Engineer: How does a binder grip helices whose nonpolar side chains lie among arginines and acidic residues? That is the problem at this site on a YCII-related domain-containing protein from Microbacterium.

The target sequence is: MTGEVEENAGMMQFDDLVFVRLIRVADRPTLDAAEGTRVQDAHLAYIHELWRRGVLIAAGPVDDGGEVVGISVMTCPMEEARVLVAADPGVQAGRFTPELTAWQVPAGMLVGGPGVPPRSVAEVLGNS

The starting 83-residue minibinder is: MSEKLKELKEKIREAVKNIEAPVIPIETEGVSEEEIEEALKEVLGIEEPELYESYEEPDYTVFVYDIYLEGKKPFAIIFFKKN

Predicted structure:
Amino acid sequence: MTGEVEENAGMMQFDDLVFVRLIRVADRPTLDAAEGTRVQDAHLAYIHELWRRGVLIAAGPVDDGGEVVGISVMTCPMEEARVLVAADPGVQAGRFTPELTAWQVPAGMLVGGPGVPPRSVAEVLGNS
Amino acid sequence: MSEKLKELKEKIREAVKNIEAPVIPIETEGVSEEEIEEALKEVLGIEEPELYESYEEPDYTVFVYDIYLEGKKPFAIIFFKKN
Repeated sequence: MTGEVEENAGMMQFDDLVFVRLIRVADRPTLDAAEGTRVQDAHLAYIHELWRRGVLIAAGPVDDGGEVVGISVMTCPMEEARVLVAADPGVQAGRFTPELTAWQVPAGMLVGGPGVPPRSVAEVLGNS
Repeated sequence: MSEKLKELKEKIREAVKNIEAPVIPIETEGVSEEEIEEALKEVLGIEEPELYESYEEPDYTVFVYDIYLEGKKPFAIIFFKKN
């Protein structure tokens, strides 16, 4: 009997993340400009708070004309992520629908940086 | 006004009843900043709600409260108050 314990010392460890895609609603109700901005501002404020609470480490728009309009990376368990993304003001208003995918990356490869997500459309545009 | 405050209190009660979410969004209208604090004190039984941040947008005012309740992990309630 060897005195050595068989270990996973050489096995790579992974972080479990949630990859969120926000999908354009093809037949969403037409909103006037003020309502559209209000919903987007609420969405951005919500994303900012998810980041502040530590459950989201990246979020950004997708602007390629396709059906995906935004991507987020969350660090909480999938069950919690489902609750959080369902409560998103943009989802609640029918502006987009979320698709969540369990996603693994090598441990430590993807971490939140010092960037601070915007709280409003005005902050995105640099207007005040 | 008292009717909108009652609605807000019910929204807070339902939102925290069985949820373990770290962030809870609540829309409201027709209530003052003081009434939001009153609702938090009454419904959640906290003496001094901790306002983390507030700011105004063209169509609403945002109030972010950090909530600490016995037996629950800390969480935030973000209020979107329509102007």

Analyst: The binder lays a four-stranded sheet against those helices. Its Pro22, Val23 and Pro25 cover a patch that includes target Tyr46, Leu50 and Leu84, while its Asp66 and Glu53 form salt bridges with target arginines. All structures, and all judgments of stronger, weaker or unchanged binding, are computed rather than measured.

Engineer: Take each variant against its parent, the best design so far. What does A76L do?

Analyst: It is computed to be strongly unfavorable. Binder Ala76, on strand 4, only grazes target Arg52 and Arg53. With leucine, the binder cannot be placed reliably, so crowding of those arginines is only a possible explanation.

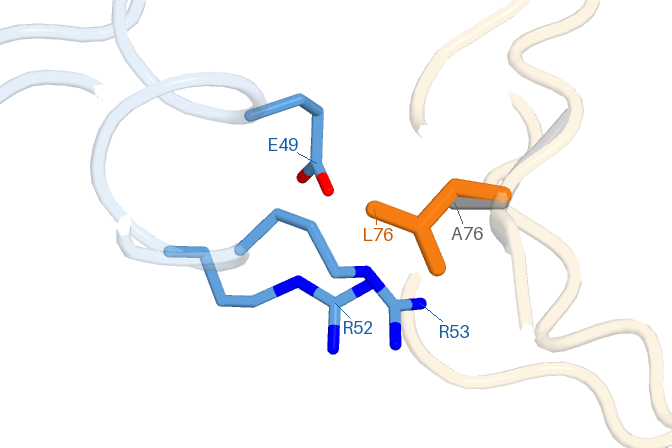
A76L is laid onto the parent's pose near target Glu49, Arg52 and Arg53, with the old side chain gray, the new one orange and target residues blue. Dashes in these pictures mark polar contacts in a single prediction; the text follows the consensus of the predictions, so the two can differ.

Engineer: What about Y52Q, on strand 2?

Analyst: That replacement is computed to be unfavorable. Binder Tyr52 rests against target Arg52, and glutamine leaves the binding arrangement uncertain. A flat ring may support the arginine better than a flexible amide does.

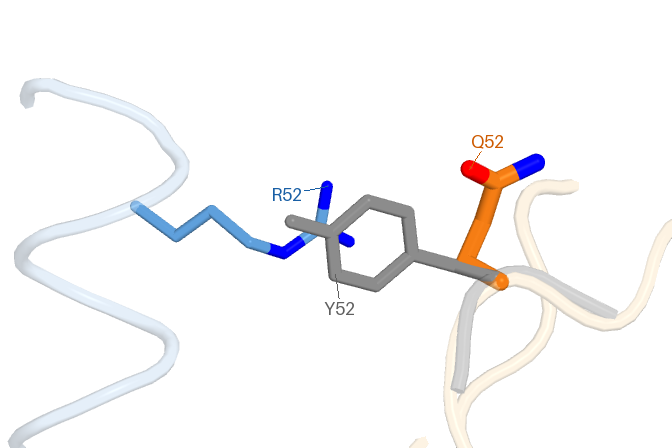
Y52Q is shown beside target Arg52.

Engineer: And V64N, on strand 3?

Analyst: The computed effect is strongly unfavorable. Binder Val64 sits against target Glu49, and no dependable complex emerges with asparagine. Glutamate has a nonpolar stem, which may suit valine better than a polar neighbor.

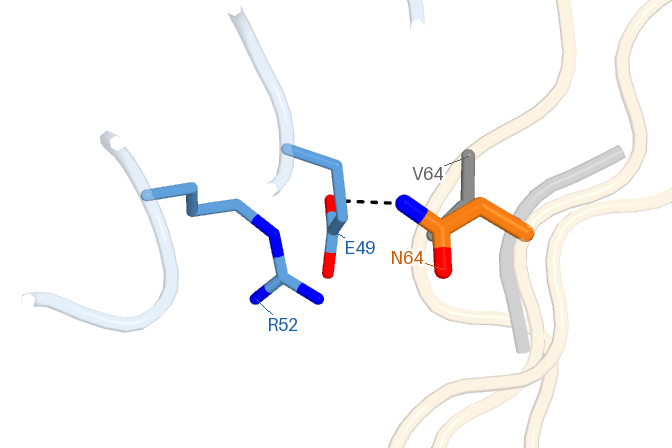
V64N appears with target Glu49 and Arg52.

Engineer: How do Y52F and E57R fare together?

Analyst: They are computed to be strongly unfavorable. In the parent, binder Tyr52 meets target Arg52, and binder Glu57, also on strand 2, lies near the like-charged target Asp41. Reversing that charge might seem helpful, but the variant has no trustworthy pose, and the new arginine's effect cannot be separated from that of the lost hydroxyl.

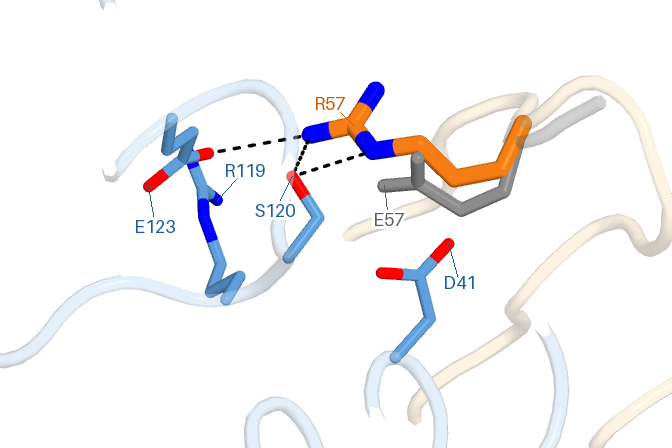
E57R is shown with target Asp41, Arg119, Ser120 and Glu123.

Engineer: What happens with V64Y?

Analyst: It is computed to be highly unfavorable. The valine's contact with target Glu49 gives way to an uncertain placement of the whole binder. Tyrosine may be too bulky here.

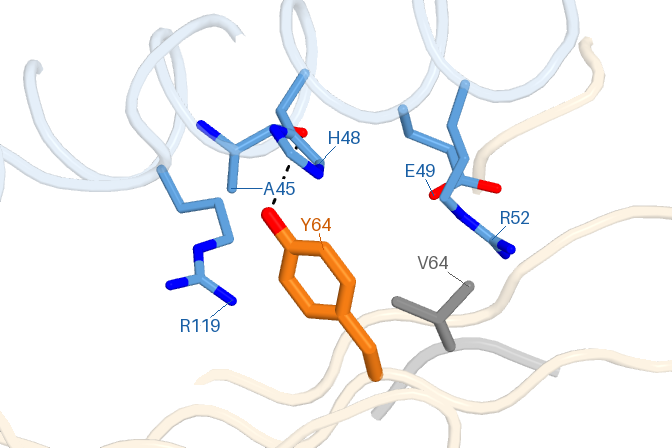
V64Y is drawn among target Ala45, His48, Glu49 and Arg52.

Engineer: And Y52V?

Analyst: This variant is computed to be unfavorable. The ring that lay against target Arg52 is gone, and the pose becomes doubtful. Nonpolar character alone apparently cannot substitute for tyrosine's reach and flat face.

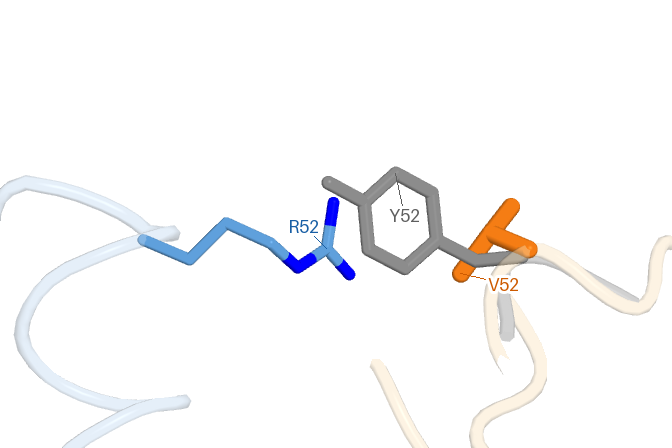
Y52V appears next to target Arg52.

Engineer: What does V23Y do, on strand 1?

Analyst: Its computed effect is strongly unfavorable. Binder Val23 nestles among target Tyr46, Glu49, Leu50 and Arg53. Tyrosine yields no reliable arrangement, plausibly because the ring overfills that space.

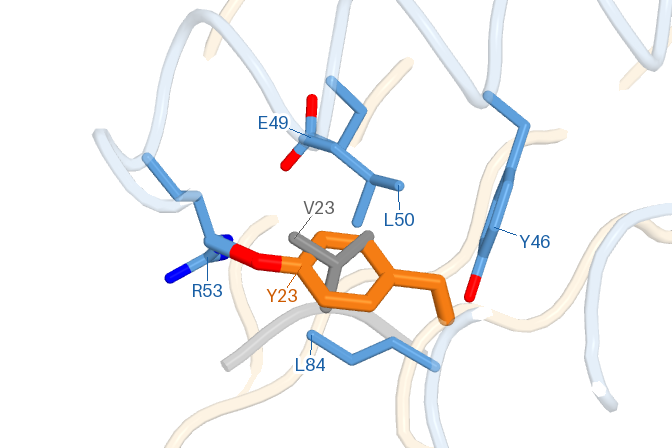
V23Y is shown among target Tyr46, Glu49, Leu50, Arg53 and Leu84.

Engineer: How about V23M?

Analyst: Methionine is computed to be unfavorable, though less so than tyrosine. Whether it keeps valine's contacts is unclear, since the pose is uncertain. Its flexibility may ease the cost of extra length in a space suited to a compact residue.

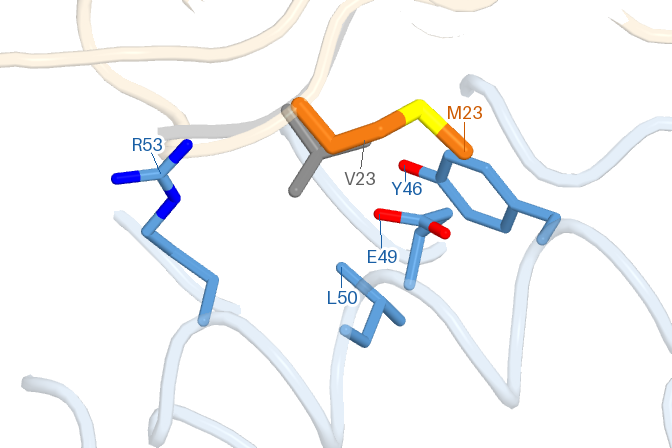
V23M is laid onto the parent's pose beside target Tyr46, Glu49, Leu50 and Arg53.

Engineer: What about D59N, in the loop between strands 2 and 3?

Analyst: It is computed to be favorable, and this variant becomes the parent. Binder Asp59 touched target Arg38; asparagine keeps that contact and adds target Ala34. Binder Lys82 also comes against Arg38. A neutral amide, able to donate hydrogen bonds, may fit this stretch of helix better than a carboxylate.

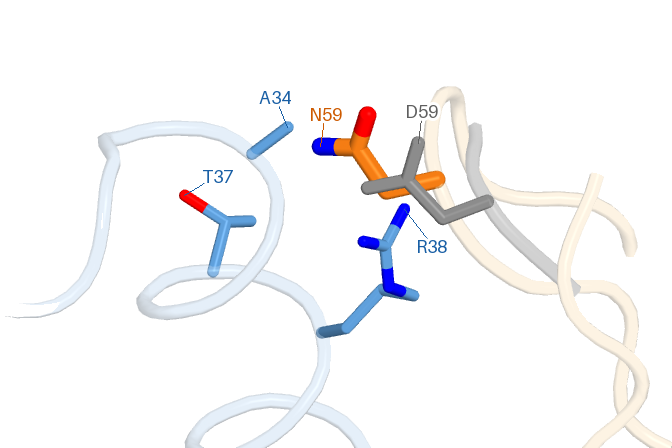
D59N is shown with target Ala34, Thr37 and Arg38.

Engineer: And E57L with Y60Q?

Analyst: The pair is computed to be strongly favorable, and both are carried forward. Binder Leu57 gives up glutamate's hydrogen bond to target Ser120, but lies against both Ser120 and Asp41 without the charge conflict. On strand 3, binder Tyr60 leaned on target Arg38 and Ala42; Gln60 stays against Arg38 and hydrogen-bonds to its side chain and backbone.

Elsewhere, binder Glu27 gains a salt bridge to target Arg38. Binder Glu53 loses packing against target Arg119 and nears the like-charged target Glu49, while binder Phe75 loses a backbone hydrogen bond to target Arg53. Less repulsion and better pairing with Arg38 probably outweigh these costs, but neither replacement can be credited alone.

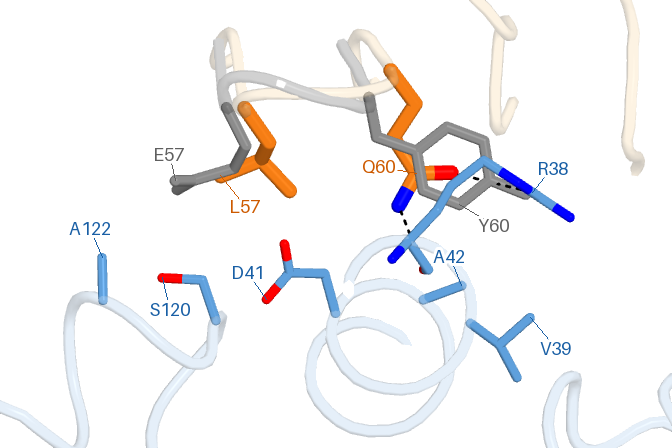
Y60Q and E57L appear with target Arg38, Asp41, Ala42 and Ser120.

Engineer: What does the loop replacement P58E do?

Analyst: It is computed to be favorable and joins the parent. Binder Pro58 only brushed target Asp41, and glutamate makes no lasting contact with the target, so the contacts do not explain the gain.

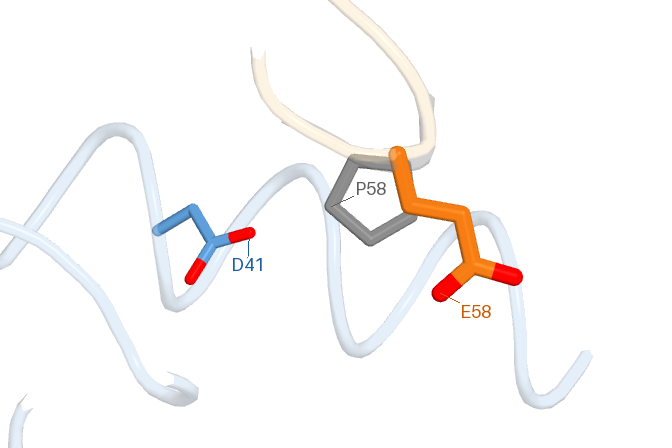
P58E is shown near target Asp41.

Engineer: How do L57V and F80Y fare?

Analyst: Together they are computed to be strongly unfavorable. Binder Val57 keeps target Asp41 but loses Ser120. On strand 4, binder Phe80 covered target Ala42, Ala45 and Pro89; tyrosine adds a hydrogen bond to the Ala42 backbone but loses Ala45. Binder Gln60 also loses a hydrogen bond to target Arg38. The new bond seems not to repay the losses, though either replacement could be responsible.

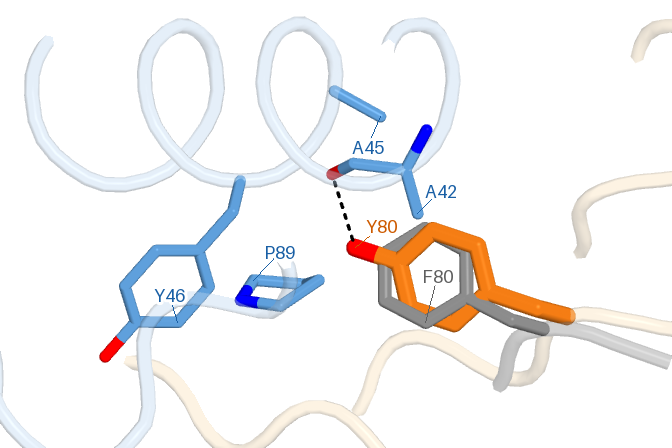
F80Y is drawn with target Ala42, Ala45, Tyr46 and Pro89.

Engineer: What about Y52E?

Analyst: The computed result is strongly unfavorable. Glutamate could in principle pair with target Arg52, yet no credible complex emerges. As with glutamine and valine, losing the ring's contact is a likely cause.

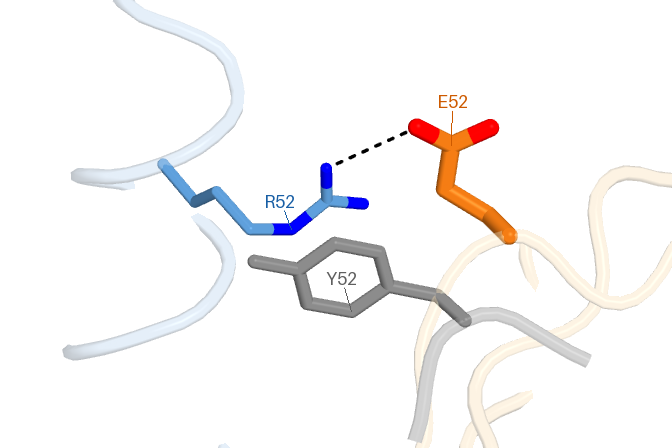
Y52E is shown beside target Arg52.

Engineer: And A21S with L57F?

Analyst: That combination is computed to be highly unfavorable. Binder Ala21, in a loop, skims target Val83 and Leu84, while serine skims only Leu84. Binder Phe57 keeps target Ser120 but loses Asp41, and binder Gln60 again loses a hydrogen bond to target Arg38. Leucine may span its two neighbors best, but no variant isolates position 57.

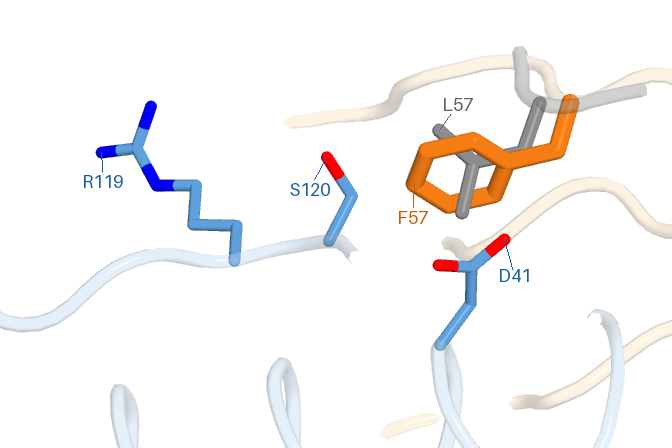
L57F appears with target Asp41, Arg119 and Ser120.

Engineer: What does F75L do, on strand 4?

Analyst: It is computed to be about neutral, so the parent keeps Phe75. Either side chain makes only glancing contact with target Arg53, which suggests the ring adds little to the interface.

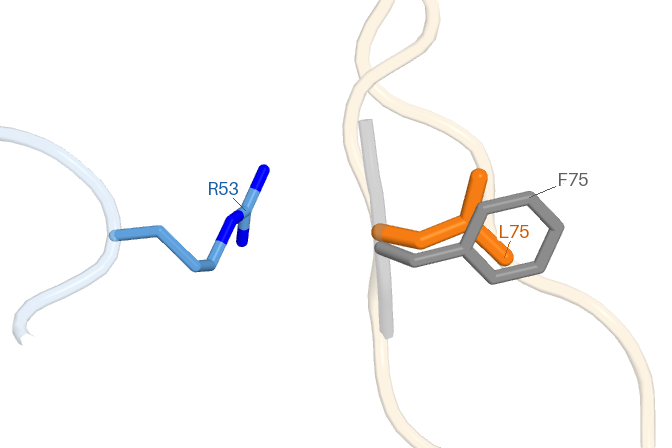
F75L is shown near target Arg53.

Engineer: How about V64F?

Analyst: Phenylalanine there is computed to be strongly unfavorable. It reaches target Ala45 and Tyr46 as well as Glu49, but the binder shifts. Binder Val23 trades target Tyr46 for Leu84, binder Pro25 gains target Val83 and Leu84, and binder Pro22 loses target Glu80 and Leu84. The extra bulk appears to buy local contacts by disturbing the wider fit.

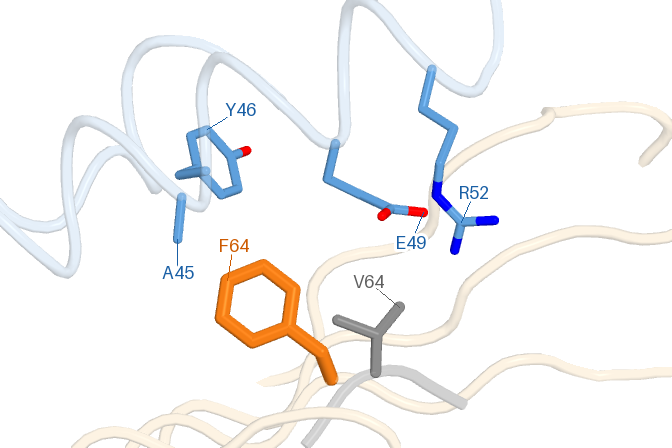
V64F is drawn among target Ala45, Tyr46, Glu49 and Arg52.

Engineer: And F80L?

Analyst: Its computed effect is roughly neutral, and the parent stays. Leucine keeps target Ala42 but loses Ala45 and Pro89. Binder Val62 picks up Ala45, and binder Gln60 gains Ala42 while losing its hydrogen bond to the backbone of target Arg38. These neighbors may compensate for the smaller side chain.

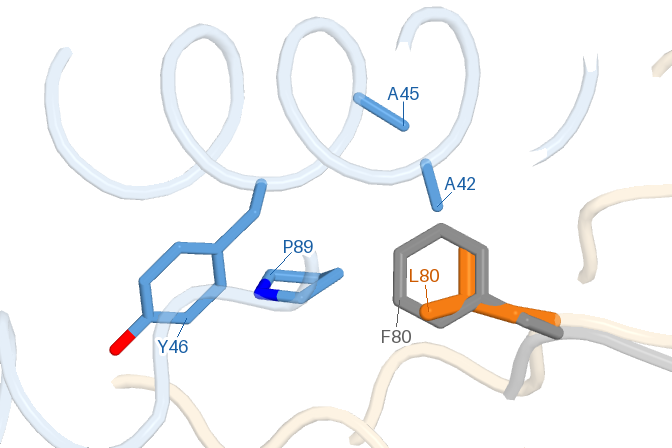
F80L appears with target Ala42, Ala45, Tyr46 and Pro89.

Engineer: Which design is best overall?

Analyst: The one carrying D59N, E57L, Y60Q and P58E. Relative to the start it is computed to be strongly favorable, and its interface is predicted with confidence.

Its sequence is: MSEKLKELKEKIREAVKNIEAPVIPIETEGVSEEEIEEALKEVLGIEEPELYESYELENQTVFVYDIYLEGKKPFAIIFFKKN

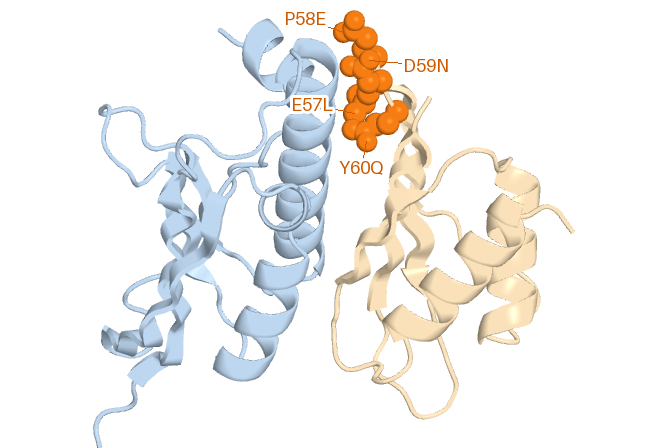
The whole final complex shows the target in pale blue and the binder in pale orange, with side chains that differ from the start as orange spheres.

Engineer: What does this target want from a binder?

Analyst: The predictions favor compact nonpolar residues at the center: binder Val23 and Val64 around target Glu49, with binder Pro22 and Pro25 covering the adjoining patch. They favor a partner for each target arginine, with binder Tyr52 against Arg52, binder Asp66 pairing with Arg52 and Arg53, and binder Glu53 and Glu27 pairing with Arg119 and Arg38, respectively.

Near target Ala34 and Arg38, they favor neutral hydrogen-bonding amides: binder Asn59, and Gln60 in combination with an uncharged Leu57 beside target Asp41. Glutamate is preferred to proline at binder position 58, while positions 75 and 80 each accept leucine or phenylalanine. The predictions argue against extra bulk at binder positions 23, 64 and 76, a polar amide at 64, and removing the ring at 52.